Side-chain changes in a minibinder against a PAS domain protein

The target was a PAS domain S-box-containing protein from Cyclobacteriaceae.

Target sequence: MSYKTLVLTDLQQTIFWVNAGFQRMTGYAADYAIGKKPTFLQGVSTSEKVKCRIRNKLNTGNRVSEIITNYKKNGLAYDCLITIIPLFDSHQVITHYLALEREAA

Starting binder sequence: MEDEDIIDVEDIGGFDPTDPEVIEAFRFMFSIADEFVETTGLSDDEQIDLFKKLYKAIIEFMEAAAKGKTDFDIDGLRRVLYRILEDFKKEKQ

The two are predicted to dock like this:
């Protein structure tokens, strides 16, 4: 089993949709997450360098894979293996990002 | 650059990604794809390939509806997405 958590966002990383795996991994319900940026998952141990690398690769239209420390609803930190791919419309313009995520062992 | 609340529909191929119908279509796509991935055990690259195919089908369906070539019909979209999943399954045989 590779990825269990899916997150779909717009270009500003506002969450449009999450799958059932999102709640199992993070503790947050879809209703809470939809309409928010994923900053509610971040905390003191979330690396600014990792966030910068992600932002830079997405800005160039490339997919990115990183391990980023996030925080569950109950406050527990976890390392998230995340792969984010840009999704394109018929005019080759990026319209969404798809994140495939799992808790790293 | 943070943008607080405005999305320009012309910037995204003629549909509004905050439109409830658009959101429902993506929610449905990912729900059926997520179930498929859990039951078939796809590799990371296979999952990405599948989601790209499903995403392209949704975009094409919405663009056709926006141009008046077809009415937006969630049941029609469901049938197209299930066909993509069946074809994907056959390719993995």
């Amino acid at each position: 089993m590779s990825y269990k958590t899916l997150v779909l966002t717009d270009l500003q990383q506002t969450i449009f949709w999450v799958n059932a795996g999102f709640q199992r991994m993070t503790g947050y319900a879809a209703d809470y997450a939809i309409g928010k940026k994923p900053t509610f998952l971040q905390g003191v141990s979330t690396s600014e360098k990792v966030k910068c690398r992600i932002r830079n690769k997405l800005n160039t239209g490339n997919r990115v894979s990183e391990i980023i420390t996030n925080y569950k609803k109950n406050g527990l930190a976890y390392d998230c293996l995340i792969t984010i791919i840009p999704l394109f419309d018929s005019h080759q313009v990026i319209t969404h990002y798809l994140a495939l995520e799992r808790e790293a062992a | 650059m943070e943008d607080e609340d405005i999305i320009d529909v012309e910037d995204i191929g003629g549909f509004d990604p905050t439109d409830p119908e658009v959101i429902e279509a993506f929610r449905f796509m990912f729900s059926i794809a997520d179930e498929f991935v859990e039951t078939t055990g796809l590799s990371d690259d296979e999952q990405i390939d599948l989601f790209k195919k499903l995403y392209k089908a949704i975009i094409e369906f919405m663009e056709a509806a926006a141009k008046g070539k077809t009415d937006f019909d969630i049941d029609g979209l469901r049938r197209v997405l299930y066909r993509i999943l069946e074809d994907f399954k056959k390719e993995k045989q």

All structures and binding effects here are model predictions, and experiments might show otherwise.

Step 1. D3E, D34G, I48F and Y55I were combined in the binder. Loop residue Asp3 had no persistent contact, Asp34 (helix 1) hydrogen-bonded to target Asn19, and Ile48 (helix 2) lay against target Ile85 and Leu100. Tyr55 (helix 2) touched target Leu87 and hydrogen-bonded to Thr95 and His96. Following these changes, predicted binding was reduced. The variant could not be placed reliably. Lost hydrogen bonds may have contributed, but no single change could be blamed.

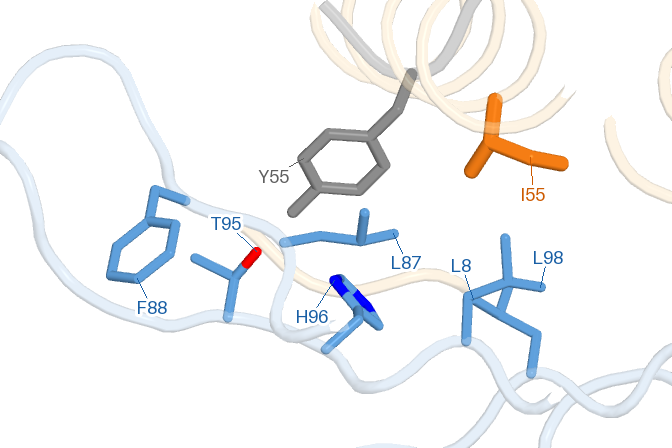
Y55I near target Leu87, Thr95 and His96, with the old side chain gray, the new one orange and target residues blue. These views use one predicted model apiece and draw its polar contacts as dashes; only those that persist from model to model count as bonds in the text.

Step 2. I48L altered the side chain resting on target Ile85 and Leu100. With it, we saw looser predicted binding. No dependable pose emerged. Leucine is similarly hydrophobic but branches farther from the backbone, so shape probably mattered in these surroundings.

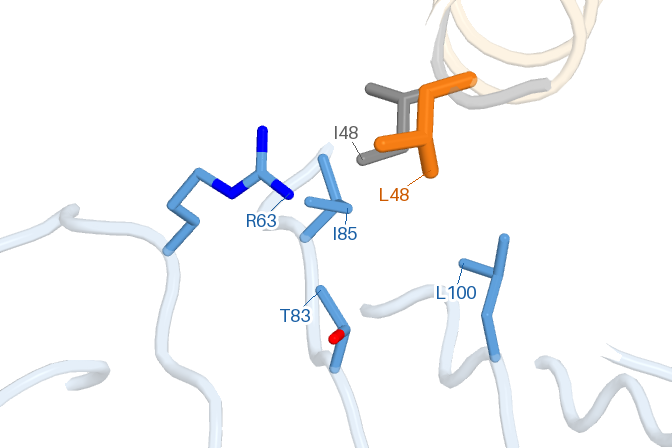
I48L with target Ile85 and Leu100.

Step 3. D11I replaced a loop aspartate lacking any regular target contact. The predicted outcome, compared with the baseline, was a wash. Ile11 found no partner either, and the change was not kept.

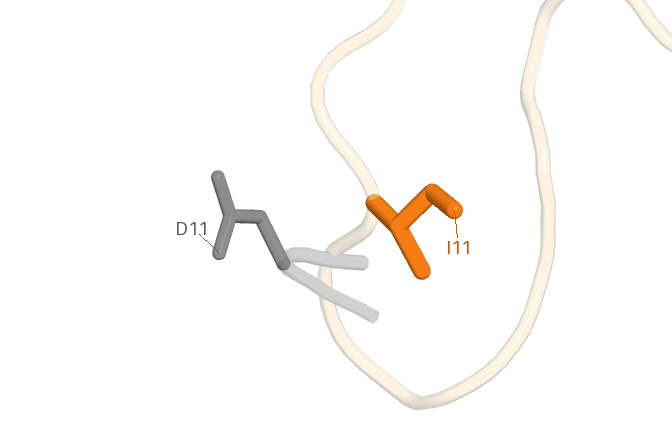
D11I, with the old binder laid onto the new pose and no target residue close enough to draw.

Step 4. D45T removed a charge in helix 2 that grazed target Arg63. The variant's computed affinity came out even with the baseline, which was retained. Thr45 made no lasting contact, suggesting that the marginal one had contributed little.

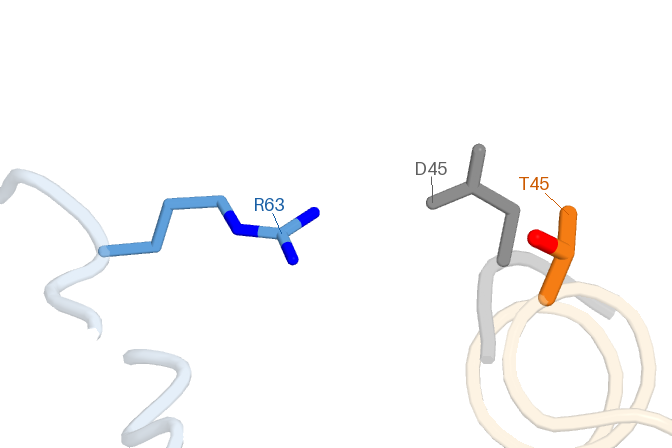
D45T with target Arg63.

Step 5. F30Q replaced a helix 1 ring that sat on target Leu8, Trp17 and Leu98. Following this change, predicted binding was reduced. The complex could not be modelled with confidence. A polar amide was probably a poor cover for these hydrophobic strand residues.

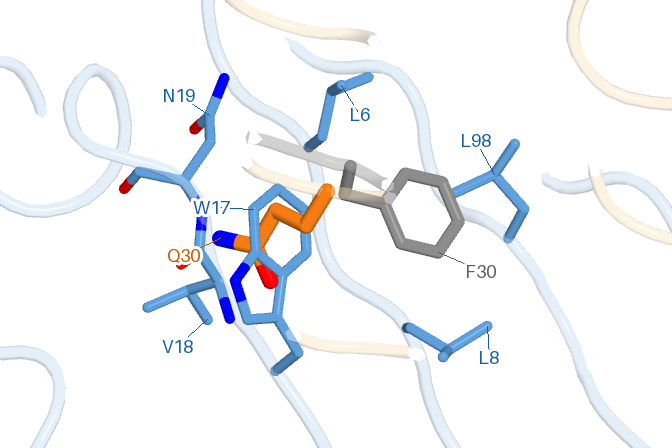
F30Q laid onto the earlier design's pose, with target Leu8, Trp17 and Leu98.

Step 6. P17L, D34W, E38D and Y55E were introduced together. Loop residue Pro17 brushed target Phe16 and His96, and Glu38 (helix 1) formed a salt bridge with target Arg24. Asp34 and Tyr55 had the contacts given in step 1. We saw looser predicted binding, again without a reliable pose. A shortened acid at 38 or a charge beside target Leu87 could have been costly, but the effects were not separable.

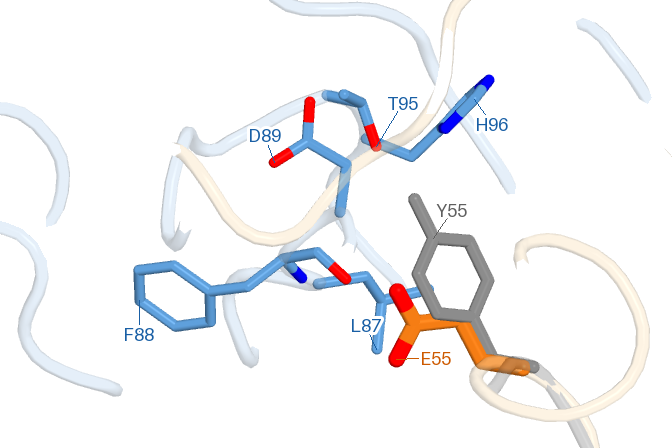
Y55E laid onto the earlier design's pose, with target Leu87, Thr95 and His96.

Step 7. L42N changed a loop residue that only skimmed target Ser2. The modelled outcome against the baseline was a wash. Asn42 skimmed Ser2 too, while the pose shifted, bringing binder Phe30 against target Leu6 and Asn19, and binder Val37 against target Lys4. These additions brought no evident benefit, and Leu42 stayed.

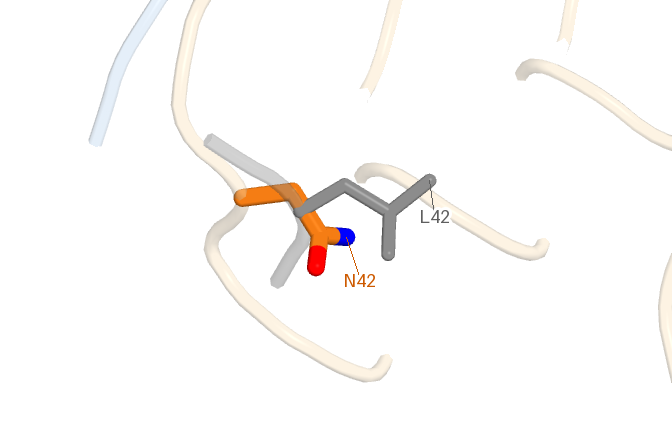
L42N, with no target residue close enough to draw.

Step 8. Y55H exchanged the ring that contacted target Leu87, Thr95 and His96. Predicted affinity came out far ahead, and this variant became the baseline. His55 preserved the packing and both hydrogen bonds, and added contact with target Phe88. The smaller polar ring may have fitted more closely while still satisfying its partners.

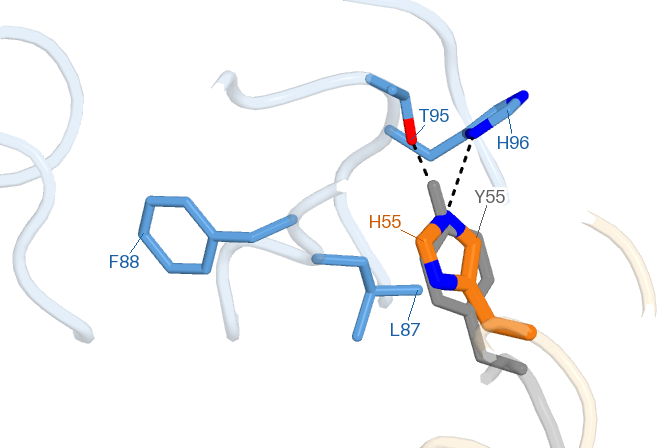
Y55H with target Leu87, Phe88, Thr95 and His96.

Step 9. F30V shrank the side chain now lying on target Leu8 and Trp17. Following this change, predicted binding was reduced. Val30 reached both residues, and binder Phe26 gained contact with target Phe16. Valine presumably buried less surface, so hydrophobicity alone seemed insufficient here.

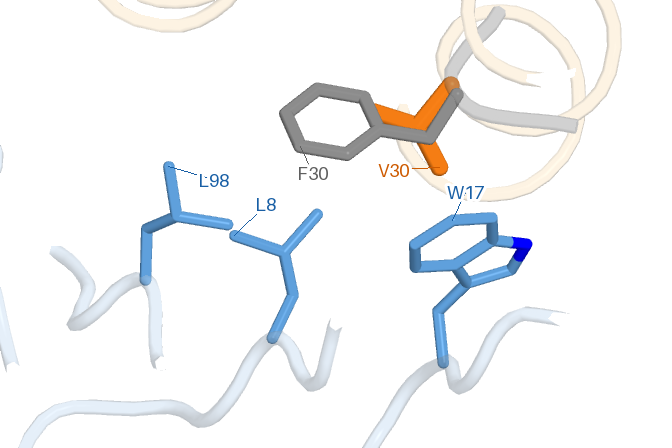
F30V with target Leu8, Trp17 and Leu98.

Step 10. F51Q replaced a helix 2 ring set against target Leu6 and Leu98. We saw much looser predicted binding. No trustworthy pose remained, probably because glutamine could not replace a broad nonpolar surface against the two leucines.

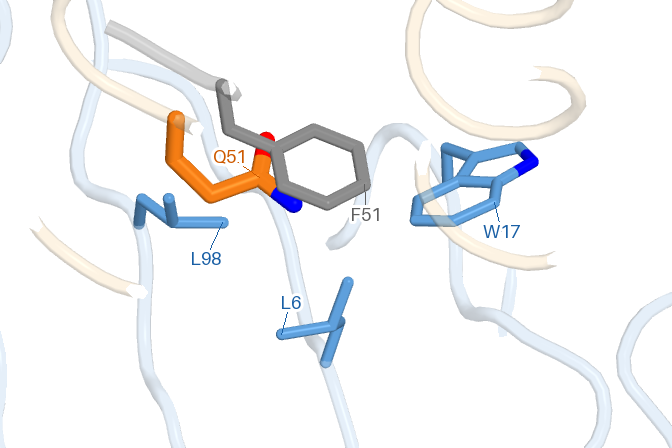
F51Q with target Leu6, Trp17 and Leu98.

Step 11. D11Q, F26Y, R27F and D44L were combined. Asp11 now grazed target His91. In helix 1, Phe26 touched target Leu8 and His96, while Arg27 lay on target Trp17 and hydrogen-bonded to the Phe16 backbone. Asp44 (helix 2) touched target Ser2 and Tyr3, hydrogen-bonding to the latter's backbone. The predicted outcome against the baseline was a loss. Tyr26 added target Phe16 and Leu44 reached target Leu100, but both backbone hydrogen bonds disappeared. So did those from binder Ser31 to target Trp17 and binder His55 to target His96. These losses may have outweighed gains that included a salt bridge from binder Asp45 to target Arg63.

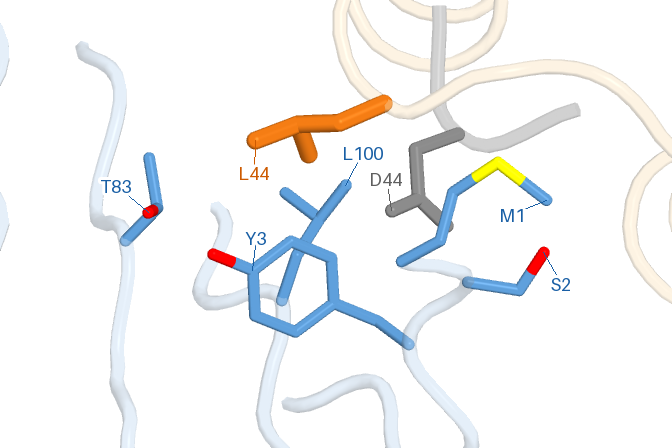
D44L with target Ser2, Tyr3 and Leu100.

Step 12. D11Q alone replaced the aspartate at the edge of target His91. Computed affinity came out even, and the baseline stood. Gln11 had no consistent contact, suggesting that the preceding loss arose mainly among the other three changes.

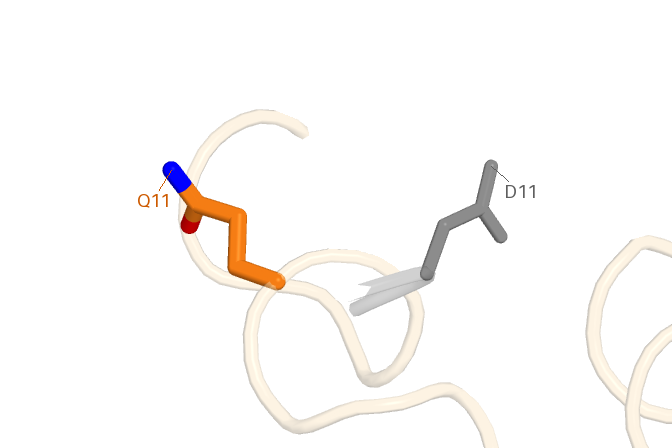
D11Q, with the old binder laid onto the new pose and no target residue close enough to draw.

Step 13. T18Y enlarged a loop residue with no stable target contact. Following this change, predicted binding was enhanced, and the variant became the baseline. Tyr18 hydrogen-bonded to target Asp10 and Gln12 and rested against Asp10 and Phe16. A long ring with a polar tip probably suited this mixed patch, which threonine had not reached.

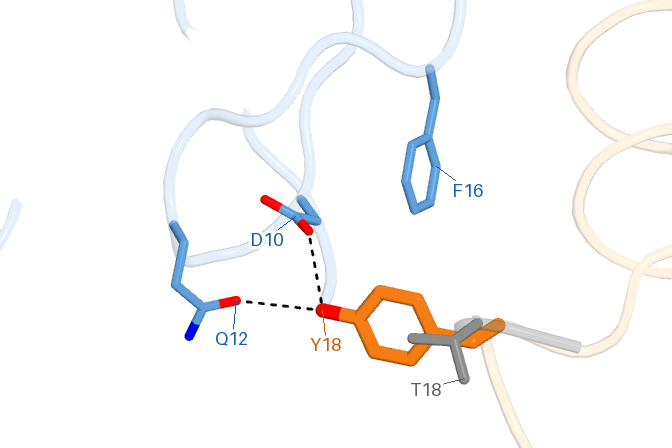
T18Y with target Asp10, Gln12 and Phe16.

Step 14. R27Q removed the charge from the residue contacting target Trp17 and the Phe16 backbone. We saw steady predicted binding, and Arg27 was retained. Gln27 reproduced both interactions, so hydrogen bonding likely mattered more than charge.

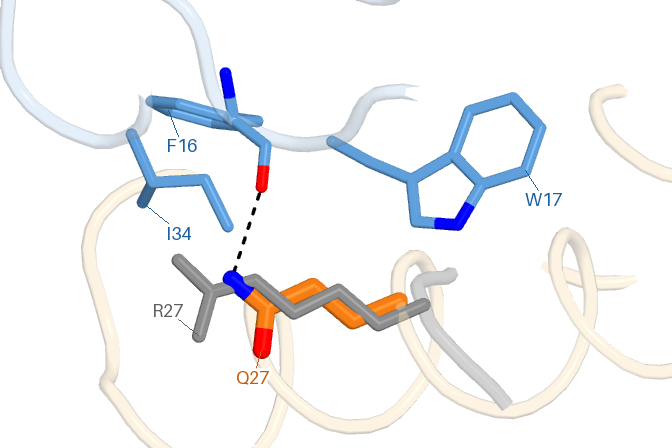
R27Q with target Phe16, Trp17 and Ile34.

Step 15. I48L was revisited with His55 and Tyr18 present and Ile48 still against target Ile85 and Leu100. The predicted outcome against the baseline was a large loss. Leu48 held Ile85 but no longer reached Leu100, possibly leaving a gap in the hydrophobic interface.

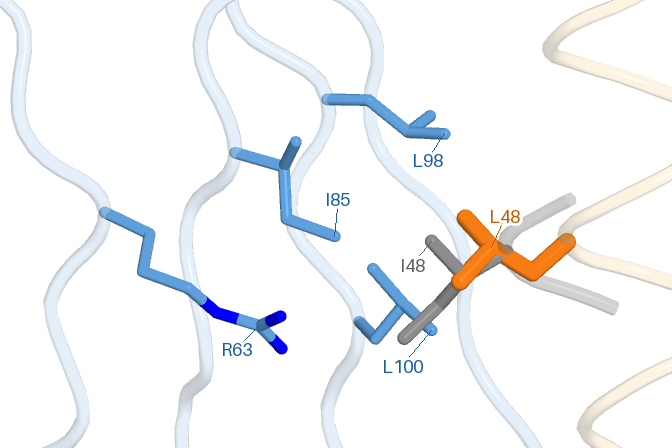
I48L with target Ile85, Leu98 and Leu100.

Step 16. F26I, Q47I, I48L and I59V were combined. Phe26 lay on target Leu8 and His96. Along helix 2, Gln47 touched target Leu100, Ile48 target Ile85 and Leu100, and Ile59 target Asp89. Predicted affinity came out ahead, and all four changes entered the baseline. Ile47 spanned target Lys4, Leu6 and Leu100, and Leu48 reached target Ile85, Leu98 and Leu100. Ile26 only brushed its former partners, while Val59 kept its contact. Binder Phe15 and Pro17 met target Thr95, the binder Leu42 backbone hydrogen-bonded to target Lys4, and binder Asp44 left target Ser2 and Tyr3. Joint repacking may explain why leucine was now accommodated, though no one change could be credited.

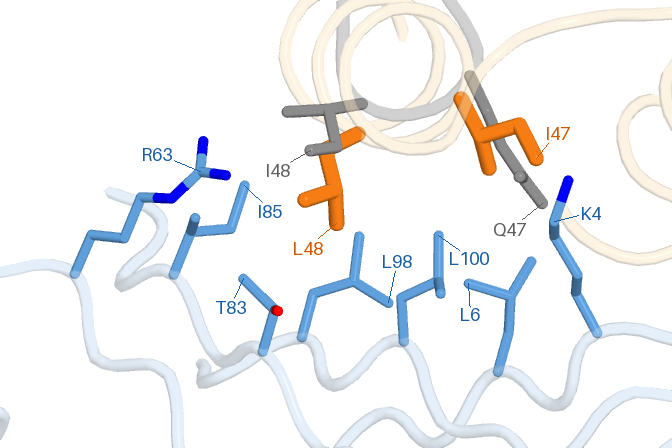
I48L and Q47I with target Lys4, Leu6, Ile85, Leu98 and Leu100.

Step 17. F30R put a charge in place of the ring on target Leu8 and Trp17. Following this change, predicted binding was greatly reduced. The binder could not be positioned reliably. As with glutamine and valine, loss of the broad hydrophobic ring was the likely cause, perhaps compounded by burial of a charge.

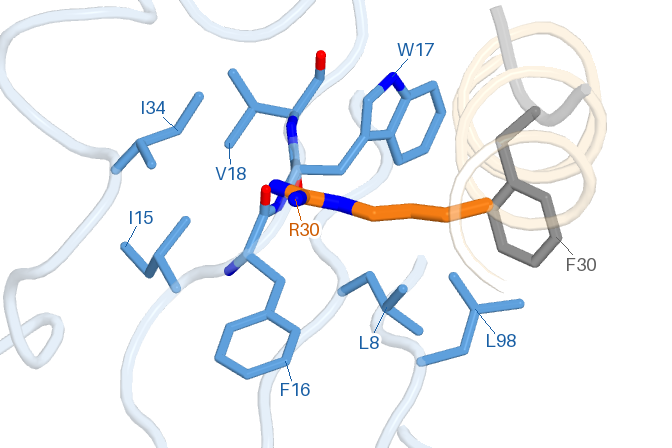
F30R laid onto the earlier design's pose, with target Leu8, Trp17 and Leu98.

The best design, from step 16, carried T18Y, F26I, Q47I, I48L, Y55H and I59V. It had a confidently modelled interface and far better predicted binding than the start.

Final binder sequence: MEDEDIIDVEDIGGFDPYDPEVIEAIRFMFSIADEFVETTGLSDDEILDLFKKLHKAIVEFMEAAAKGKTDFDIDGLRRVLYRILEDFKKEKQ

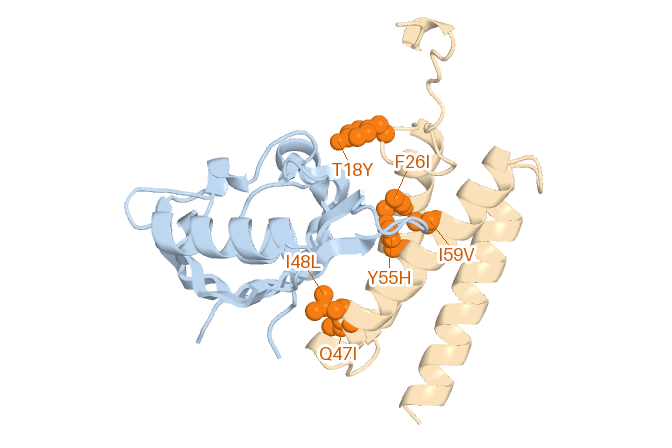
The final complex, with the target pale blue, the binder pale orange and side chains differing from the start as orange spheres.

The predictions favored a hydrophobic center on the target's strands, with binder Phe30 over target Leu8 and Trp17, and binder Phe51 over target Leu6, Trp17 and Leu98. Beside these, aliphatic residues at binder positions 47 and 48 covered target Leu6, Ile85, Leu98 and Leu100, although leucine at 48 was favored only with accompanying changes.

At the edges, the predictions favored polar rings: binder His55 against target Leu87, Phe88, Thr95 and His96, and binder Tyr18 against target Asp10, Gln12 and Phe16. Arginine or glutamine at binder position 27 could hydrogen-bond to the target Phe16 backbone. In the final model, binder Asp34 hydrogen-bonded to target Asn19, and binder Glu38, Asp44 and Asp45 paired with target Arg24, Lys4/Arg102 and Arg63, respectively. Of these acids, only Asp45 was changed alone, with little predicted effect at that stage.

The predictions disfavored smaller or polar replacements for Phe30, glutamine in place of Phe51, I48L alone, and combinations that stripped away several hydrogen bonds. The changes tried at binder positions 11 and 42 made little predicted difference on their own.